Q: The target is a bacterial Inovirus Gp2 family protein.

Target sequence: MRYITKTNVITMDGKTWWINARKSGVYSAMLKKMIGQLEAMLSHHSKVNVIRFDLKQNVYTEKNTQITTFNRRLFKWLKRHYKLKRIGFIWCREQETAKHQHYHYVLILDGHKVEKAGLIANKVKIIWSEISGSYWLPKNCYYNLKRNDYKETQSAIFRISYLAKARGKSYRPPQTKDYGTSRIKPNTG

Starting binder: MTKDEEAKALASAMKKRGYSDQFIDDFVYEYKKGEYSGDVDEFLKLIESFPPSKSLFIKFLKK

The predicted pose of the binder on its target:
């Protein structure tokens, strides 16, 4: 059973962050992996773009096949178009009262190479429409973070912490993952 | 106080602490959905604690 914290703060690597715990709380280990990927990207790049969006499926599926296909197509295009060395990402699967699962998604990209977040949003729309036939594009979903900018990083972490909420994740087969992240190693030197 | 009045007080406190309009809008949106277990006073104290000082940070964690 995964640990759920209901406090409004989390401490990681000597830093305390205000998080969106809500009534249901957040899976603390899951959130630490998500924050870890943001920090890993900032360890490689002095600035990053954080892009938050939602993907709605038009049918229920037991497996995460559509998000896997989406990742493959999106990452191929991102690497080709922006010549990215690494792509940070976070997704979670939720379904509460809806007939079909949805995915909350975060991209974390090299801020020196990504000039227009709107071009990426349009490509996300195109790819997801080809796979699933519908999508949800959230508003106010771009963050430009500089290394050591605590206030802007706090803003992004609050938004990211929503993906780690416990509510809505239990409506899946037990073998199906309810989240995924990139596995970027921190730059220690 | 109504949720709207509480959200205005929280937004004002966040602005005084120098948080961006985007963060304030994101938090206020979530607060108005009514799914937080804490009351407005708990969130006002949280806002006043951030960004934490080392001294307040240690006290905050021990409570």
């Amino acid at each position: 059973m995964r640990y759920i914290t209901k406090t409004n703060v989390i401490t990681m690597d000597g830093k305390t962050w205000w998080i969106n715990a809500r009534k249901s709380g957040v899976y603390s280990a899951m959130l630490k992996k998500m924050i870890g990927q943001l920090e890993a990207m900032l360890s490689h790049h002095s600035k990053v773009n954080v892009i938050r969006f939602d993907l709605k499926q038009n049918v229920y599926t037991e497996k995460n096949t559509q998000i896997t296909t989406f990742n493959r197509r999106l990452f191929k295009w991102l690497k080709r178009h922006y010549k990215l060395k690494r792509i940070g990402f976070i997704w979670c699967r939720e379904q509460e009262t809806a007939k079909h699962q949805h995915y909350h998604y975060v991209l974390i990209l090299d801020g020196h190479k990504v000039e227009k977040a709107g071009l990426i949003a349009n490509k996300v729309k195109i790819i997801w429409s080809e796979i699933s036939g519908s999508y949800w594009l959230p508003k106010n979903c771009y963050y430009n973070l500089k290394r050591n900018d605590y206030k802007e990083t706090q803003s992004a972490i609050f938004r990211i912490s929503y993906l780690a909420k416990a509510r809505g994740k239990s409506y899946r087969p037990p073998q199906t993952k309810d989240y995924g992240t990139s596995r970027i190693k921190p730059n220690t030197g | 106080m109504t949720k709207d009045e509480e959200a205005k007080a929280l937004a004002s406190a966040m602005k005084k602490r120098g948080y961006s309009d985007q963060f304030i809008d994101d938090f206020v949106y979530e607060y108005k959905k009514g799914e937080y277990s804490g009351d407005v006073d708990e969130f006002l104290k949280l806002i006043e604690s951030f960004p934490p000082s080392k001294s307040l940070f240690i006290k905050f964690l021990k409570k």

A: Every structure and binding outcome here is predicted, not measured.

Q: The first step makes the binder substitutions Y19F, D25S and F60N. Loop residue Y19 rests against target K151, F60 touches target V9, and D25 has no steady partner. What happens?

A: The predicted effect is positive, and this becomes the template for further substitutions. F19 meets target W18 and Q154, while binder S20 takes over at target K151. S25 and N60 make no lasting contact. Losing the hydroxyl may help the ring settle against tryptophan, though the three substitutions share the credit.

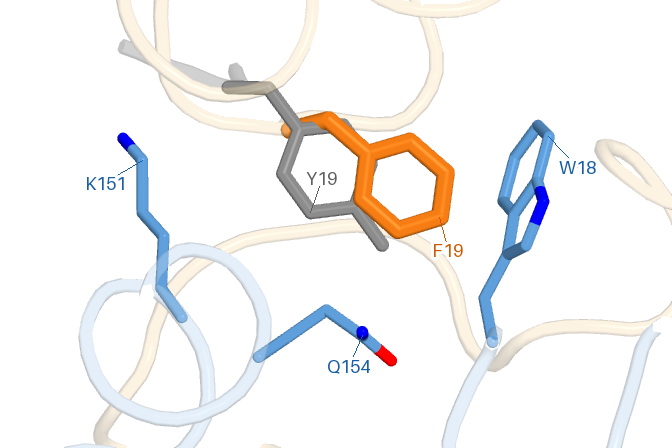
Y19F near target W18, K151 and Q154, with the old side chain gray, the new one orange and target residues blue. Each close-up shows one of several predicted models, with close polar atoms joined by dashes; the description keeps to bonds found in a majority of the models.

Q: What about Q22M, L46V and K59I? Q22 lies against target N140 and Y143, L46 against target N8 and W18, and K59 against target N148.

A: They are predicted to diminish binding sharply, so the template stays. M22 keeps only Y143, I59 disengages, and binder F43 loses target W18. V46 retains both partners, but the shorter valine may fill the space less well.

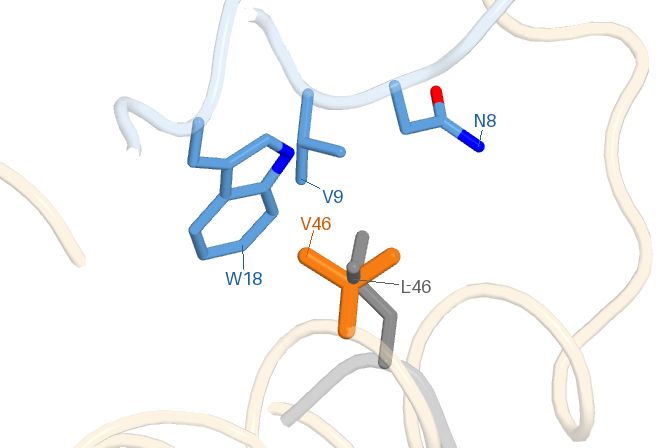
L46V beside target N8, V9 and W18.

Q: Suppose L46V comes with M14R and F27N. All three original helix residues touch target W18, and F27 also reaches target F158.

A: The predicted effect is strongly negative, and the template is unchanged. The binder cannot be placed reliably, so its new contacts are unknown. Charged and polar groups probably disrupt the hydrophobic cluster around W18.

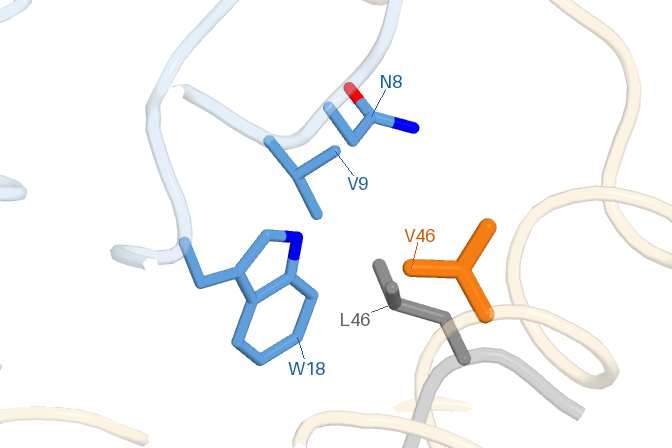
L46V with target N8, V9 and W18.

Q: Next come E35R, Y36F and S55E. Loop residue E35 forms salt bridges with target R22 and R167, Y36 hydrogen-bonds to target N20 and touches R22, and S55 has no stable partner.

A: This set is predicted to diminish binding and is dropped. R35 preserves a backbone hydrogen bond to target K23 but puts positive charge beside R22. F36 only grazes the target, and E55 stays free. Losing the salt bridges and the N20 bond together may be the cost.

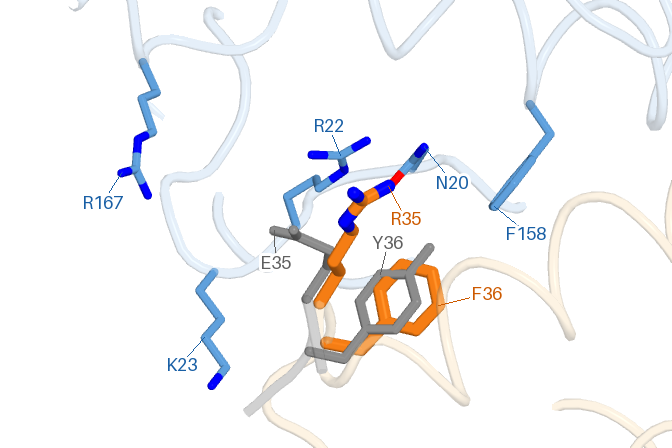
E35R and Y36F among target N20, R22, K23, F158 and R167.

Q: How do F19W, E30D, F50T and K59I fare? On the target, F19 touches W18 and Q154, E30 pairs with R22, F50 covers V9, W17 and W18, and K59 meets N148.

A: Predicted binding diminishes greatly, so none is kept. W19 trades W18 for target Y150, T50 hardly reaches W18, and I59 loses contact. D30 keeps the salt bridge and bonds to target N20, which binder Y36 releases. Uncovering W18 from two sides is a plausible cause.

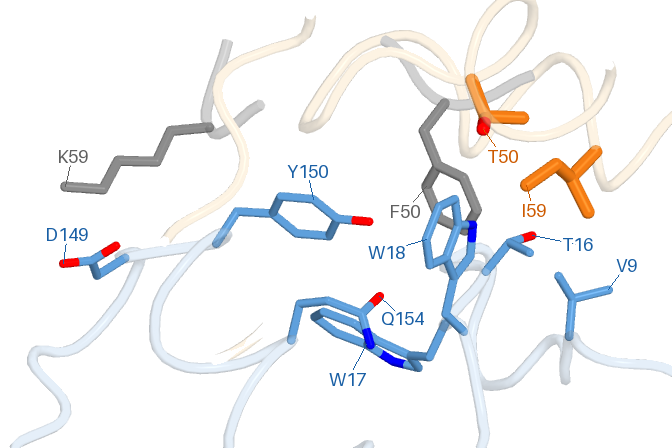
F50T and K59I with target V9, T16, W17, W18, D149, Y150 and Q154.

Q: And A9I, E35N and S53V? Helix residues A9 and S53 lack steady target contacts, while E35 has its salt bridges to target R22 and R167.

A: Together they are predicted to boost binding, giving a new template. N35 gives up the salt bridges but still lies against R22 and bonds to the backbone of target K23. I9 and V53 find no steady partner. Binder S20 and F23 gain hydrogen bonds to target S155, and E30 gains one to target N20. The binder may simply sit better, but the contacts do not reveal which substitution is responsible.

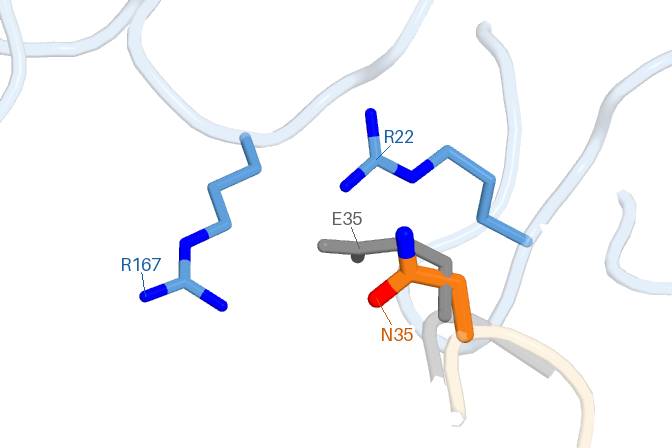
E35N beside target R22 and R167.

Q: What follows from Q22S, N35E and F50V? Q22 touches target N140 and Y143, N35 meets target R22 and K23, and F50 spans target V9, T16, W17 and W18.

A: A large negative effect is predicted, and the template stands. E35 regains the R22 salt bridge, but S22 only brushes Y143, V50 loses its hold and the binder shifts. Shrinking two separate supports at once may let it slide.

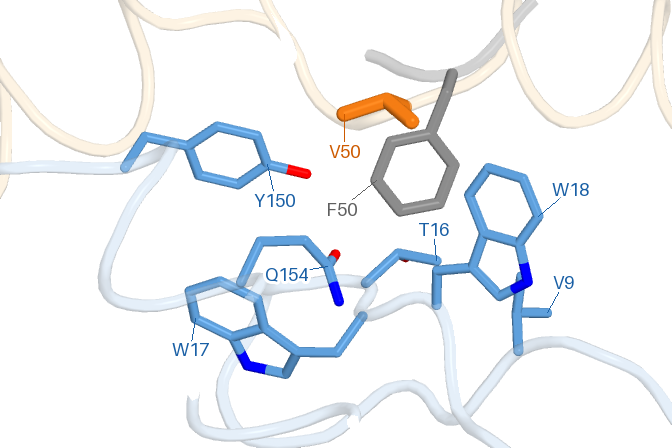
F50V with target V9, T16, W17, W18, Y150 and Q154.

Q: Consider F19Y, E30L and I47V. F19 and I47 both touch target W18, while E30, in the second helix, bonds to target N20 and pairs with target R22.

A: These are predicted to diminish binding severely and are discarded. No dependable bound arrangement emerges. Leucine can make neither of glutamate's polar interactions, which may matter, as may the smaller valine beside W18.

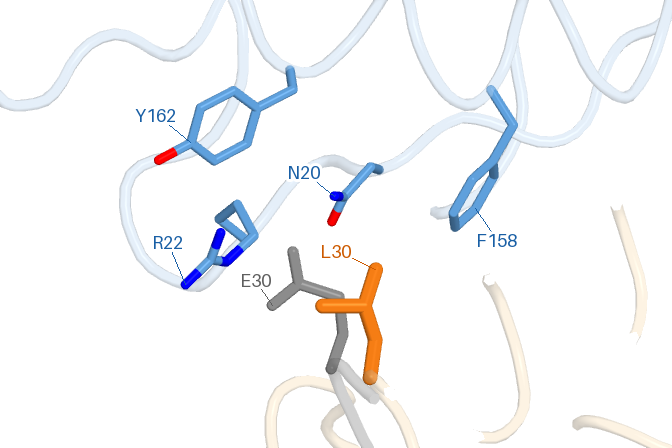
E30L near target N20, R22, F158 and Y162.

Q: What of Q22E, Y36F and K59I? Q22 sits against target N140 and Y143, Y36 engages target N20 and R22, and K59 now has no regular partner.

A: The predicted effect is heavily negative, leaving the template as it is. The binder's placement is too uncertain for contacts to explain why. One possibility is that E22 adds an unfavorable charge near target E152.

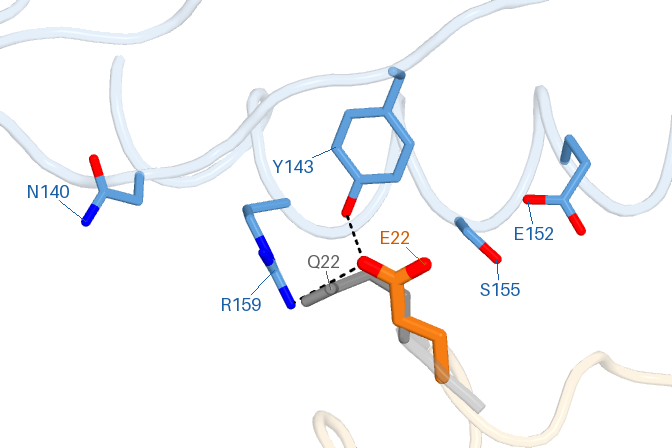
Q22E among target N140, Y143, E152, S155 and R159.

Q: Another step combines D26W, Y36H, F43Q and L56D. On the target, D26 touches F158 and pairs with R159, Y36 bonds to N20, F43 leans on W18, and L56 skims D149.

A: Modelled binding diminishes steeply, and the set is dropped. W26 lies against F158 and R159 without the salt bridge, H36 makes only glancing contact, Q43 hydrogen-bonds to W18, and D56 is unengaged. The binder moves, and its S20 loses target K151 and S155. Accommodating the bulky tryptophan may force that movement.

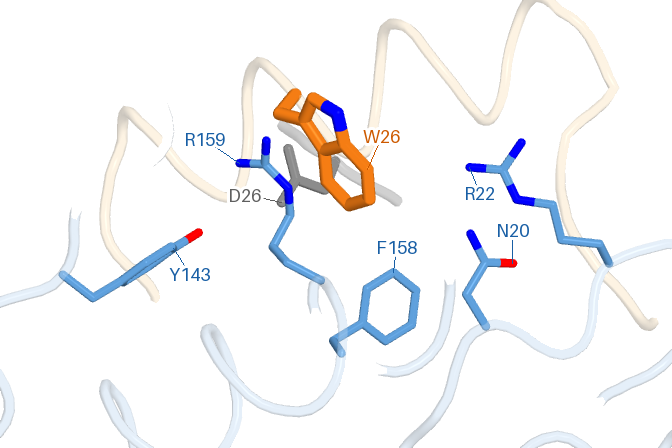
D26W with target N20, R22, Y143, F158 and R159.

Q: How about F19Y, N35R and F50T? F19 touches target W18, N35 meets target R22 and K23, and F50 covers target V9 and T16 through W18.

A: The predicted effect is roughly neutral, so the template is retained. Y19 hydrogen-bonds to W18 and touches target Q154, while T50 keeps V9 and T16. R35 holds the backbone bond despite the like charge of R22, and binder E30 loses its bond to target N20. Gains and losses may cancel. Each of these new residues has appeared in a poorer design, so their effects seem to depend on context.

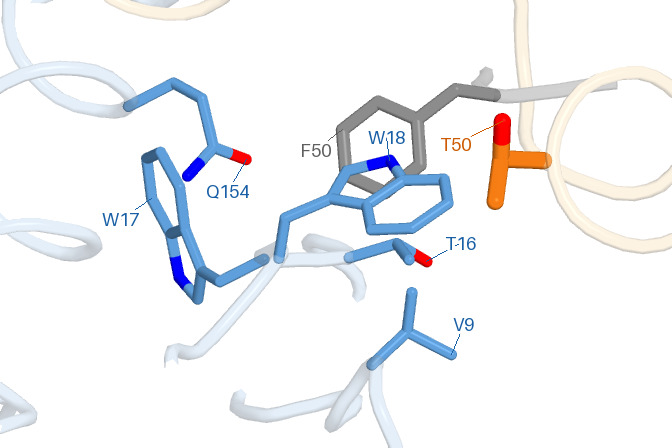
F50T beside target V9, T16, W17, W18 and Q154.

Q: Now F50T comes with M14F, Y36L and L56Q. F50 covers that same strand surface, M14 touches target W18, Y36 engages target N20 and R22, and L56 scarcely reaches target D149.

A: This combination is predicted to boost binding and becomes the template. F14 sits against W18, T50 keeps target V9 and T16, and L36 only brushes the target. Q56, in the fourth helix, hydrogen-bonds to the T16 backbone and touches target Y150. The ring at 14 may compensate for the one removed at 50, while glutamine adds a polar anchor.

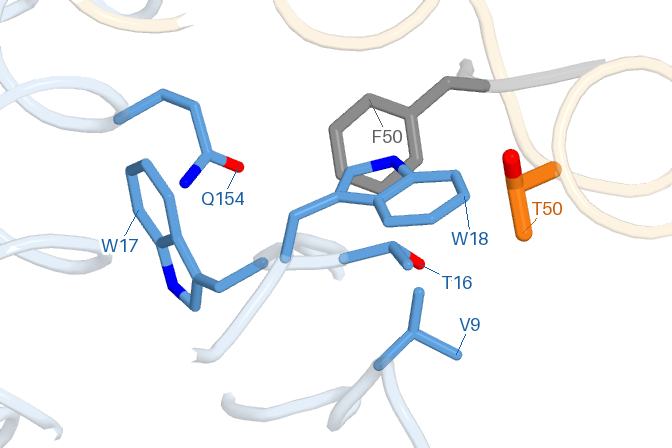
F50T with target V9, T16, W17, W18 and Q154.

Q: What do S37P, F43N and K59I do? The backbone of loop residue S37 bonds to target N8, F43 touches target N8 and W18, and K59 grazes target G14 and T16.

A: Predicted binding is about the same, and they are not carried forward. P37 keeps the backbone bond and nestles against target T7, N8 and A21. N43 bonds to N8 but leaves W18, and I59 meets target G14 and K15. The added packing may offset the lost ring. K59I, present in several earlier setbacks, appears tolerable here.

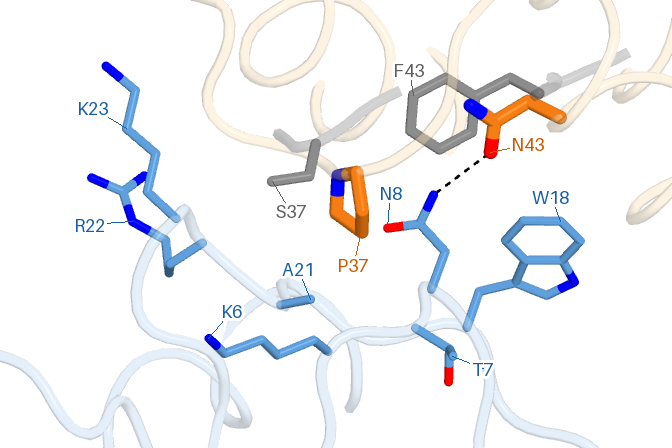
S37P and F43N among target K6, T7, N8, W18, A21, R22 and K23.

Q: Take F23V, G34A, T50H and Q56E. On the target, F23 contacts W18, Q154, S155 and F158, the G34 backbone bonds to K23, T50 touches V9 and T16, and Q56 holds T16 and Y150.

A: The predicted effect is strongly negative, with no trustworthy placement of the binder, so the template remains. Valine probably cannot span the target's strand and helix as F23 does, and alanine may strain a loop suited to glycine, but neither is tested alone.

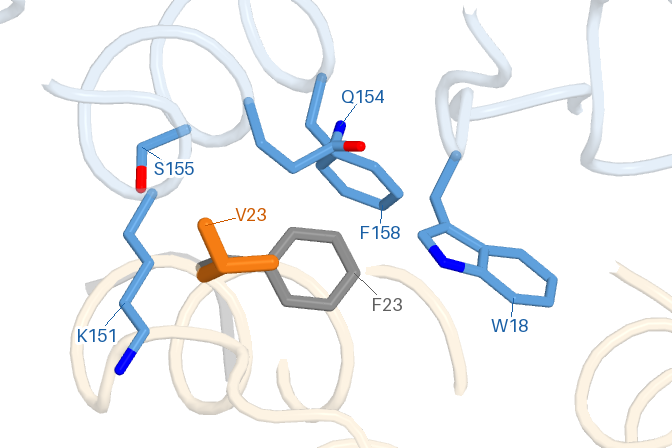
F23V near target W18, K151, Q154, S155 and F158.

Q: And S37P with S55E and F57L? S37 has its backbone bond to target N8, S55 has no steady partner, and F57 lightly touches target N148.

A: Little change in binding is predicted, and the template is kept. P37 again preserves the bond and reaches target A21, L57 meets target Y150, and E55 stays free. Binder Q56 gains a hydrogen bond to Y150 while G34 loses its bond to target K23, perhaps an even trade.

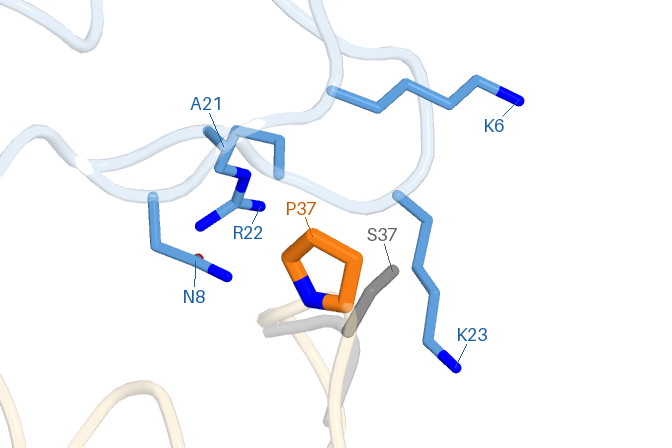
S37P beside target K6, N8, A21, R22 and K23.

Q: Which design is best overall?

A: The template from step twelve, predicted to bind far better than the start, with a confidently modelled interface. It carries A9I, M14F, Y19F, D25S, E35N, Y36L, F50T, S53V, L56Q and F60N.

Its sequence: MTKDEEAKILASAFKKRGFSDQFISDFVYEYKKGNLSGDVDEFLKLIESTPPVKSQFIKNLKK

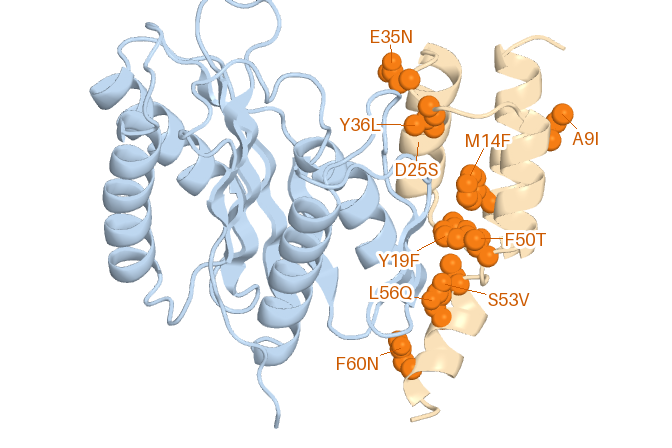
The whole final complex, with the target pale blue, the binder pale orange and side chains that differ from the start as orange spheres.

Q: What does this target want from a binder?

A: The predictions favor a hydrophobic enclosure for target W18, built from binder F14, F19, F23, F27, F43, L46 and I47, with F23 and F27 also covering target F158. Around it they favor polar anchors: binder S20 to target S155, E30 to target N20 and R22, and Q56 to the target T16 backbone. The binder loop from 34 to 37 bonds to target K23 and N8 through its backbone, so neutral asparagine serves at 35. Threonine can suffice at 50 when W18 is otherwise covered.

Because substitutions always come in groups, single-position lessons are inferences. With that caution, the predictions disfavor sets that shrink binder F23 or L46, make 14 and 27 polar, replace Q22 or E30, or put a bulky ring at 26.